# Redesigning a minibinder against a bacterial glutamine amidotransferase domain

The target is a glutamine amidotransferase domain-containing protein from bacteria.

Target sequence: MKRFYESRIPGPESRHLIVIQNDPEVPAGTYAGYLMEEGVPFRIVKPFAGEELPHSAELSAVIVLGGAMGVHDTERYPFLSDIKAFIRDVVGECIPFLGICLGGQLLADALGARVTADSGFGEKGTLPVTLTPEGTTDPLFTGIDREFITFQWHNDSFEVPAGGVRLAESKACPNQAFRCGKNAWGLQFHPEVDRTIVDVWARWTEATSPRADQFLASFTRAEESYRIASRRLLANFLRIARLA

Starting minibinder: MSRRERLQRKIEKNVKKGNPSFAEMYFRDLLFKYRTAKDPEKKREIFEEMLDFLELIEEEARKR

Predicted structure:
Amino acid sequence: MKRFYESRIPGPESRHLIVIQNDPEVPAGTYAGYLMEEGVPFRIVKPFAGEELPHSAELSAVIVLGGAMGVHDTERYPFLSDIKAFIRDVVGECIPFLGICLGGQLLADALGARVTADSGFGEKGTLPVTLTPEGTTDPLFTGIDREFITFQWHNDSFEVPAGGVRLAESKACPNQAFRCGKNAWGLQFHPEVDRTIVDVWARWTEATSPRADQFLASFTRAEESYRIASRRLLANFLRIARLA
Amino acid sequence: MSRRERLQRKIEKNVKKGNPSFAEMYFRDLLFKYRTAKDPEKKREIFEEMLDFLELIEEEARKR
């Protein structure tokens, strides 16, 4: 590694965390707020709006957010193909990677794992997730209880890529989190939502709209526990990426 | 270059690429920002951009 000659320390502003947003209605949520509070420089990149993906070599870490599209919807959403190629580069360069919901499914698909549309493992609401034994010792979940409250909003599910480690499960969905290599994580759950986002998502379809007040009320009741675990997860990721 | 001019160039680039979801997704992004903005002045600015976008998309469509 040529890091010794390249060790003229780049200024703090040359190490970037990027957050890839796949869907206008799936923003970074509380995670953008936490990043700002921690003073971590970051940039949100919106490929759906014609913004270009940066070269992976310029990045300290990557977060890929969720969205309503499936991983194979590349005819309608051609930017998804660009994102999968980018993910392969980032993972291949061992740049810390966190994929959330669709972002985790894109990671799984990019690494050759099956992603099943409308899998029968779908979940909606404020629900518990349980760490596997491997999850309890994984650095991403340091200081997070073996069972913790999070937010689910998915119909699709992923398998764990070959050589990957399954880190979490729920009653309805066997694969809630995985790690590939040392630095790439995929999550099925949403650690990034707030009450505004929950309200918008709950009113989005006829299937969920009649229960929108119930979804929001249950999230609100658990919000403190939700935020503690979800903020810890981001803090752990930032520590892994050497950004905090 | 003005905001409207930057927007026009972005629309032309993405229409030429044949990106079938661009106009929908860009407008949905503006609409989400509009619905969630709390500052009335920010809200007005987003609305003006939405109007510009619709005009520019219609103009681009007439070129076909």

All structures and binding outcomes here are computed predictions, and none was checked by experiment.

## Round 1

Y26H, D29N and R35L changed the binder's second helix. Y26 had packed against target A49, while D29 and R35 had formed salt bridges with target K46 and E25.

Predicted binding was sharply reduced. H26 made no lasting contact, N29 still rested on target P24 and F48 but lacked the salt bridge, and L35 lay against target W204. Removing charges that complemented the target probably hurt, though H26 may share the blame.

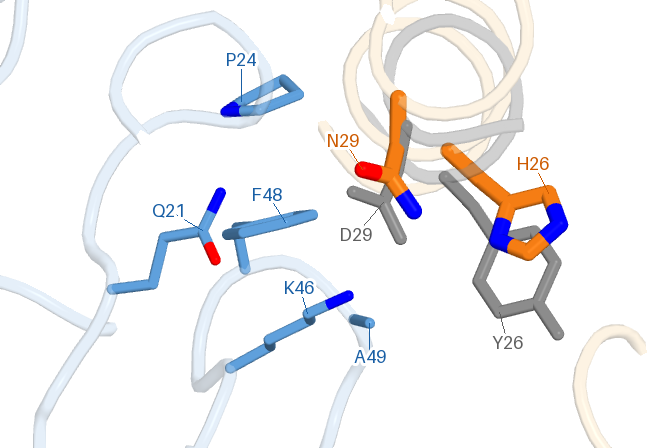
D29N and Y26H near target P24, K46, F48 and A49, with old side chains gray, new ones orange and target residues blue. Throughout, dashed lines are the polar contacts of just the one model drawn; the discussion ignores those that don't recur across predictions.

## Round 2

K10R altered a first-helix residue that grazed target A49 and E51. M25A shortened a second-helix side chain nestled among target P24, F48, Y77 and F79.

The variant ranked far lower, and the complex could not be modelled with confidence. Alanine would leave this hydrophobic patch largely uncovered, a likelier cause than the conservative change at position 10.

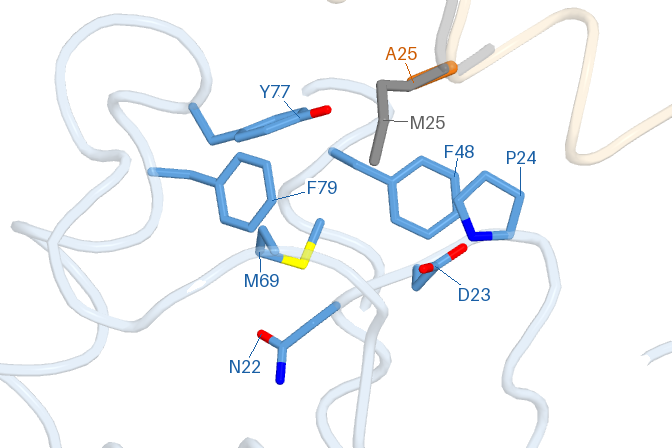
M25A beside target P24, F48, Y77 and F79.

## Round 3

The substitutions were S21T, F32Y and L51I. Binder S21 had hydrogen-bonded to the backbone of target R76 and leaned on R76 and Y77. F32 had covered target E25, P27 and V200, while L51, in the third helix, had no regular target partner.

Predicted binding was essentially unchanged, and the starting sequence remained the working design. T21 and Y32 reproduced the old contacts and I51 added none, as might be expected of such similar side chains.

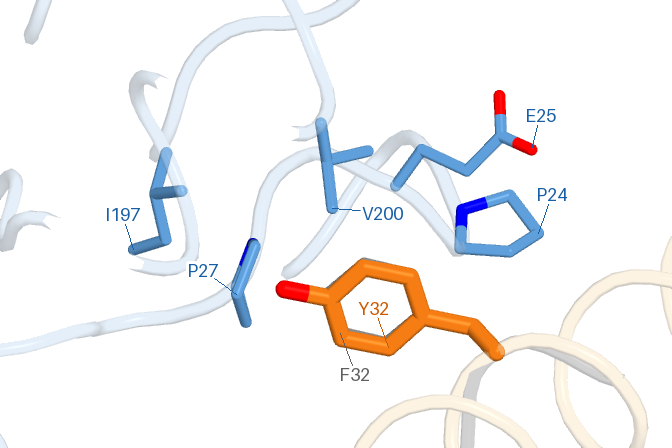
F32Y with target E25, P27 and V200.

## Round 4

F32Y was tried again, with K10A and F22Y. Binder K10 and F32 sat as before, and F22, in the second helix, had rested on target A49.

This combination ranked much lower. Y22 lay against target F48, G50 and P78 instead, A10 only brushed A49, and Y32 kept just E25. Binder N19 settled against target P78, but P20 lost target R76 and P78, and M25 lost target F79. Since F32Y had been tolerated before, the added hydroxyl at position 22 or the shortened residue 10 may have shifted the fit.

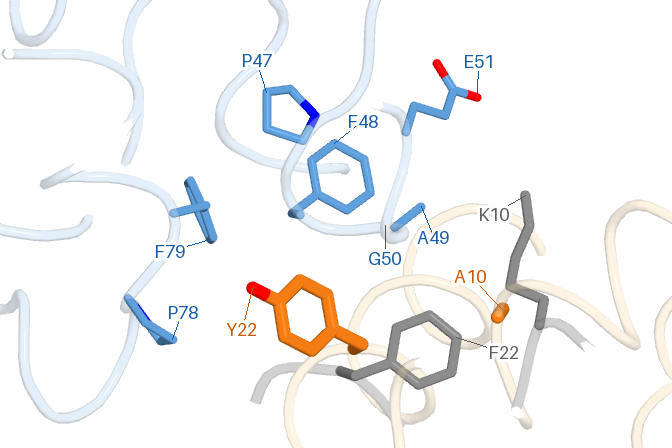
F22Y and K10A near target F48, A49, G50 and P78.

## Round 5

N19R and P20W changed the loop between the binder's first two helices. N19 had lightly touched target P78, and P20 had packed against target R76 and P78.

The result was a large drop in predicted binding. Neither new residue held on to the target, and binder K13 lost its salt bridge to target E52. Proline restricts the backbone, so replacing it may have loosened the turn into the second helix.

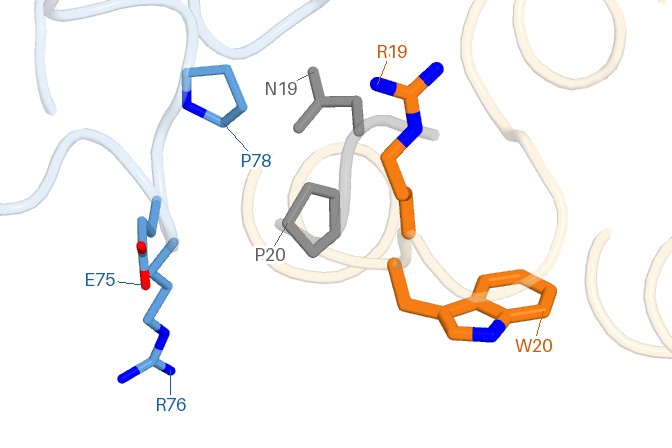
P20W and N19R near target E75, R76 and P78.

## Round 6

Y26I and F32R replaced aromatic binder residues that had lain against target A49 and against target E25, P27 and V200, respectively.

The design ranked far below the working design, with no reliable binding pose. Arginine could in principle pair with target E25, but it would be a poor cover for nonpolar P27 and V200. Isoleucine, lacking the reach of tyrosine, might equally have been responsible.

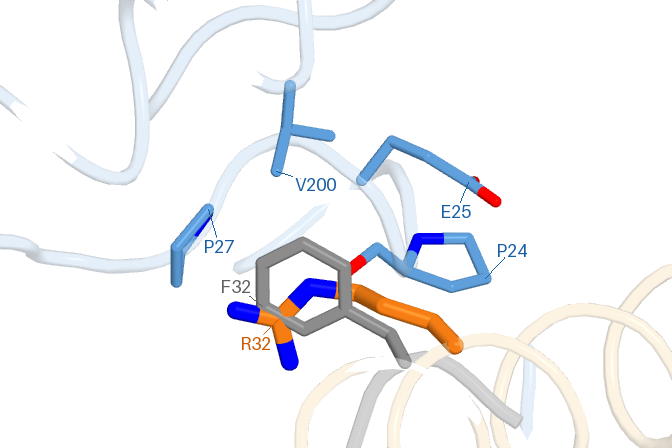
F32R beside target E25, P27 and V200.

## Round 7

P20Y, E24D and M25F came together. Binder P20 had rested on target R76 and P78, E24 had formed a salt bridge with R76, and M25 had filled the patch around target F48.

Predicted binding fell steeply, and the binder's placement became uncertain. Aspartate has less reach than glutamate, phenylalanine is less adaptable than methionine, and the loop had lost its proline. Any of these could have contributed.

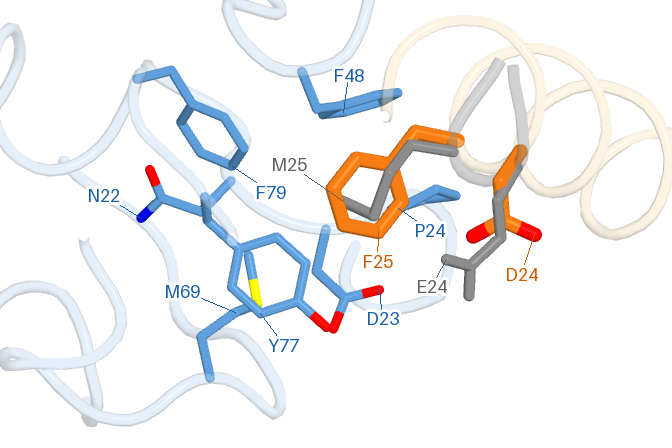
M25F and E24D near target P24, F48, Y77 and F79.

## Round 8

Y26I returned with R28Q and R35E. Binder Y26 had contacted target A49. R28 had bridged to target D23 and E25 while lying against P24, and R35 had also paired with E25.

The variant ranked much lower and yielded no trustworthy pose. Neutralizing one arginine and reversing the other's charge probably suited this acidic target loop poorly, although Y26I prevents a clean attribution.

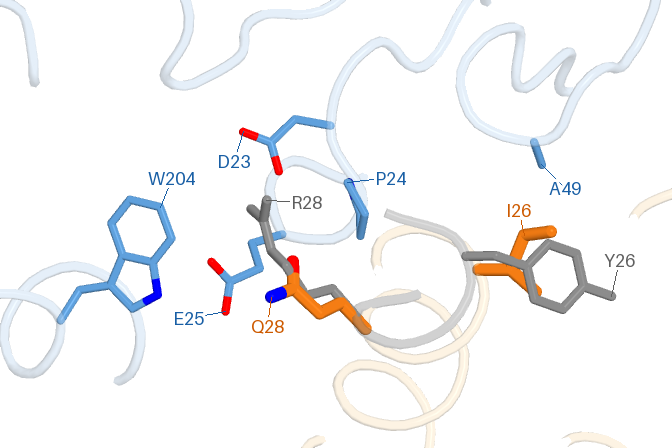
R28Q and Y26I with target D23, P24, E25 and A49.

## Round 9

K13A shortened the binder's first-helix lysine that paired with target E52. M25Y put an aromatic ring where methionine had met target P24, F48, Y77 and F79.

Predicted binding was greatly reduced. A13 no longer engaged the target. Y25 packed against target P24, F48, M69 and Y77 and hydrogen-bonded to Y77, but missed F79. The lost salt bridge, a strained fit of the ring, or both may have outweighed the new bond.

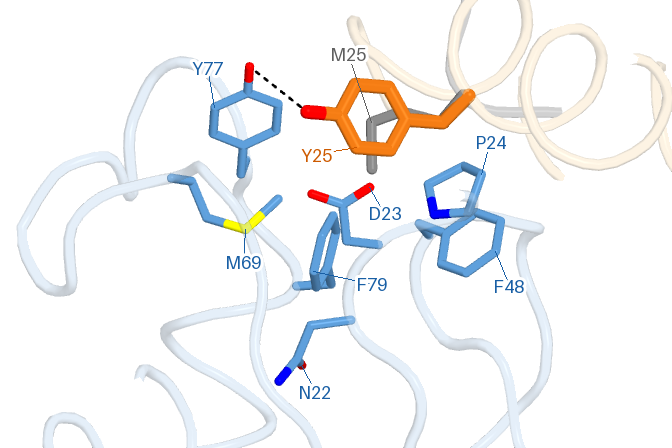
M25Y among target P24, F48, M69, Y77 and F79.

## Round 10

N19W and P20Y revisited the binder loop, where N19 had skimmed target P78 and P20 had lain against target R76 and P78.

This pair ranked lower, leaving the starting sequence as the working design. Neither ring found a stable partner on the target. As in round 5, the loop may have needed proline to hold it in position.

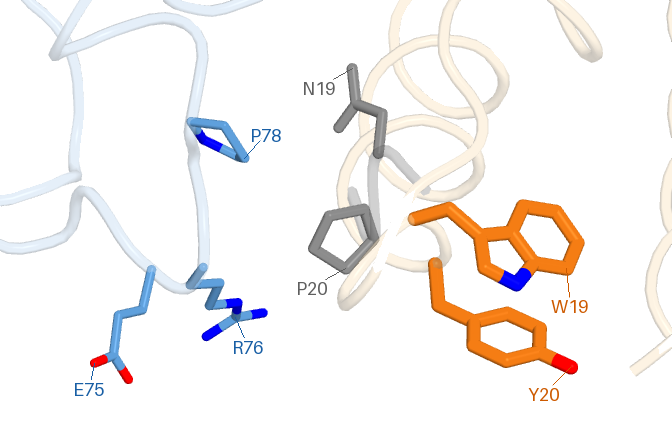
P20Y and N19W near target E75, R76 and P78.

## Round 11

N19Y was combined with K33Q. Binder N19 had only grazed target P78, and K33, in the second helix, had sat close to the similarly charged target K46.

Predicted binding improved, and this became the working design. Y19 hydrogen-bonded to the backbone of target F48 and packed against F48, P78 and F79, although binder M25 lost touch with F79. Q33 merely brushed K46. With P20 intact, tyrosine apparently supplied both a ring and a bonding group, while glutamine probably eased repulsion. Their separate contributions are unknown.

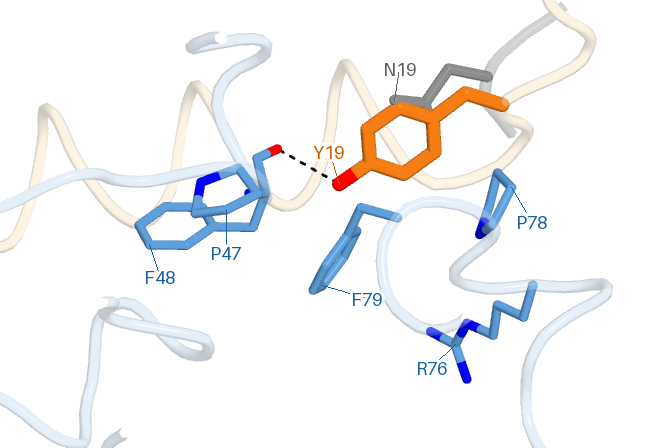
N19Y beside target F48, P78 and F79.

## Round 12

N14Q lengthened a first-helix residue that just reached target G50. It came with F32Y, at a position that now packed only against target P27.

The variant ranked higher, and both substitutions were carried forward. Q14 still only skimmed G50, and Y32 lightly touched target P24 and P27, so the contacts do not explain the gain. Glutamine generally favors helices more than asparagine does, which may have steadied the binder.

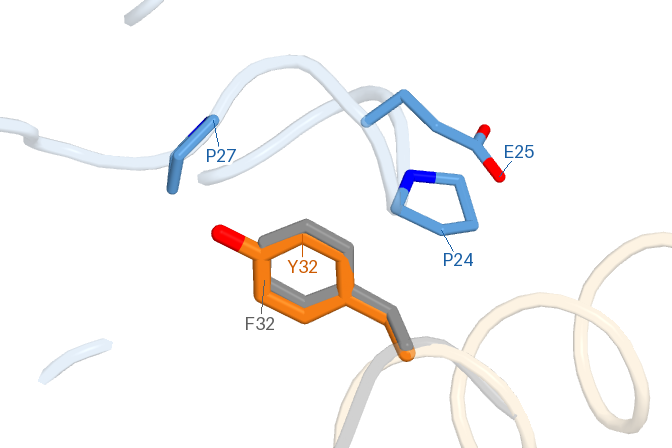
F32Y near target P24, E25 and P27.

## Round 13

R44K, in the binder's third helix, and R64Q, at its C-terminus, replaced residues with no persistent target contact.

The ranking barely moved, and neither substitution was kept. The new residues also stayed clear of the target, which probably explains the lack of effect.

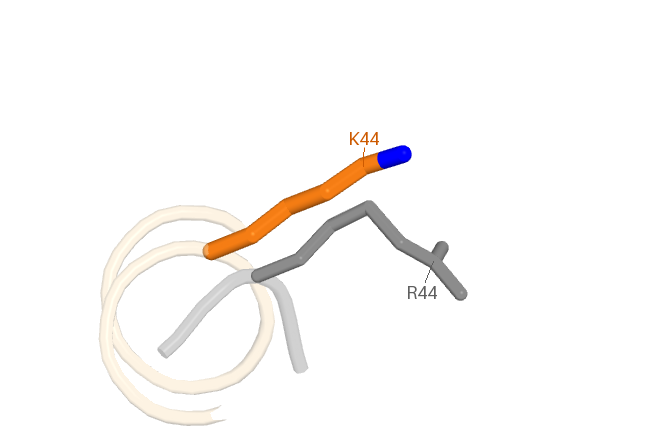
R44K, with no target residue close enough to be drawn.

## Round 14

The substitutions were Y19L, P20A and F22I. Binder Y19 had bonded to the backbone of target F48 and covered F48, P78 and F79. P20 had leaned on target R76, and F22 on target A49.

Predicted binding was severely reduced, with no dependable model of the complex. Leucine cannot make a side-chain hydrogen bond, alanine frees the loop, and isoleucine lacks a flat ring, so several supports may have weakened at once.

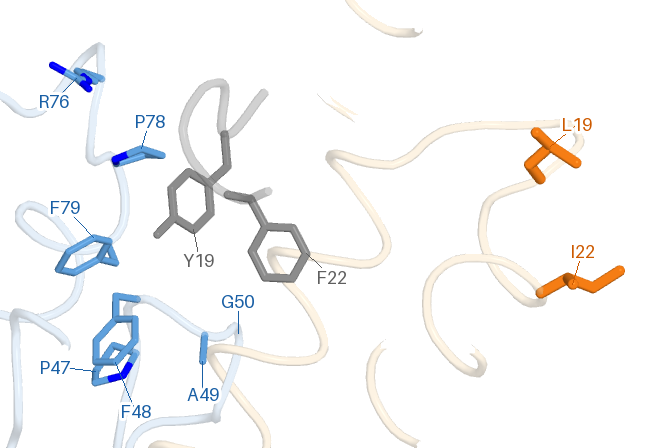
Y19L and F22I near target F48, A49, P78 and F79, with the variant laid onto the earlier design's pose.

## Round 15

P20W was paired with S21V. Binder P20 had touched target R76, while S21 had bonded to that residue's backbone and rested on target Y77.

The design ranked far lower. W20 made no sustained contact, and V21 packed against R76 and Y77 without the hydrogen bond. Binder M25 regained target F79, but Y19 lost both F48 and F79. This suggests that disturbing the turn also displaced the neighboring tyrosine.

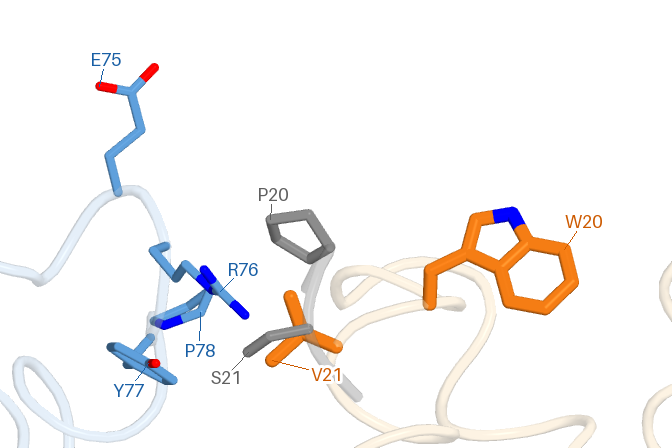
S21V and P20W near target R76, Y77 and P78.

## Round 16

K10L, S21A and K38T were made together. Binder K10 had brushed target A49 and G50, S21 had bonded to target R76 and touched Y77, and K38, in a loop, had no steady target partner.

Predicted binding improved, and all three joined the working design. A21 packed against R76 and Y77 and formed a backbone-to-backbone hydrogen bond with R76, so the serine hydroxyl appeared dispensable. L10 kept the same faint contacts, and T38 made none. Alanine may have seated the helix more snugly, but its effect was not isolated.

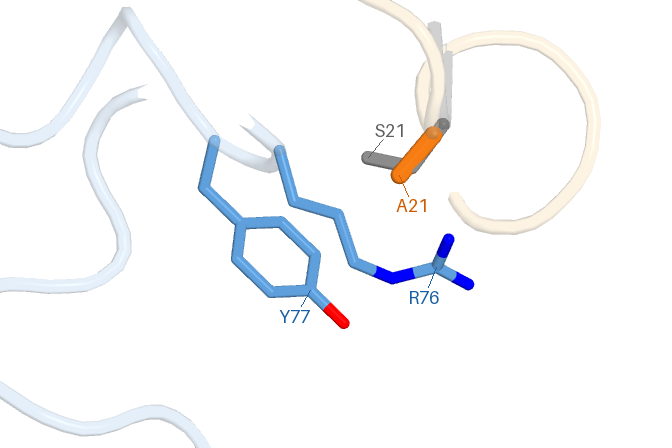
S21A beside target R76 and Y77.

## The resulting design

The best design overall came from round 16 and carried K10L, N14Q, N19Y, S21A, F32Y, K33Q and K38T. It ranked far higher than the start, with a confidently predicted interface.

Final minibinder: MSRRERLQRLIEKQVKKGYPAFAEMYFRDLLYQYRTATDPEKKREIFEEMLDFLELIEEEARKR

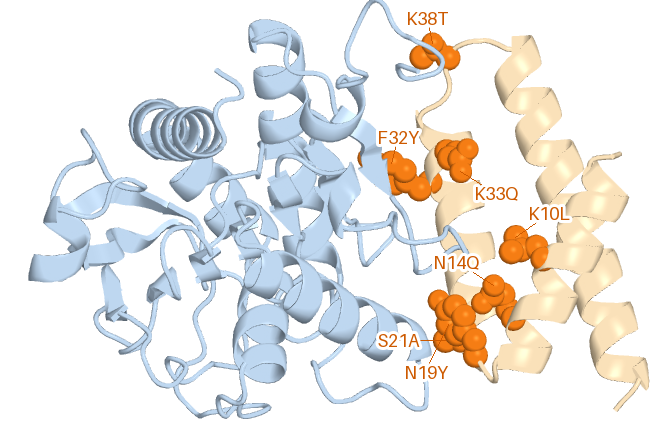
The whole final complex, with the target pale blue, the binder pale orange and side chains that differ from the start as orange spheres.

## What this target wants from a binder

The predictions favor an interface built on binder positions 19 to 29, though every substitution was tested alongside others. Tyrosine at 19 covers target F48, Y77, P78 and F79 and bonds to the F48 backbone. Proline at 20 and a small residue at 21 sit against target R76. Flexible, nonpolar methionine at 25 suits target P24, F48 and Y77, while F22 and Y26 lay their rings against target A49.

Around this core, the models favor complementary charges: binder K13 with target E52, binder E24 with target R76, binder R28 with target D23 and E25, and binder D29 with target K46. A neutral residue at 33 avoids facing K46 with a like charge, and position 32 accommodates phenylalanine or tyrosine.

The predictions argue against replacing P20, F22, M25 or Y26, or removing the paired charges, since every variant that did so ranked lower. Conservative changes away from the interface offered little predicted benefit.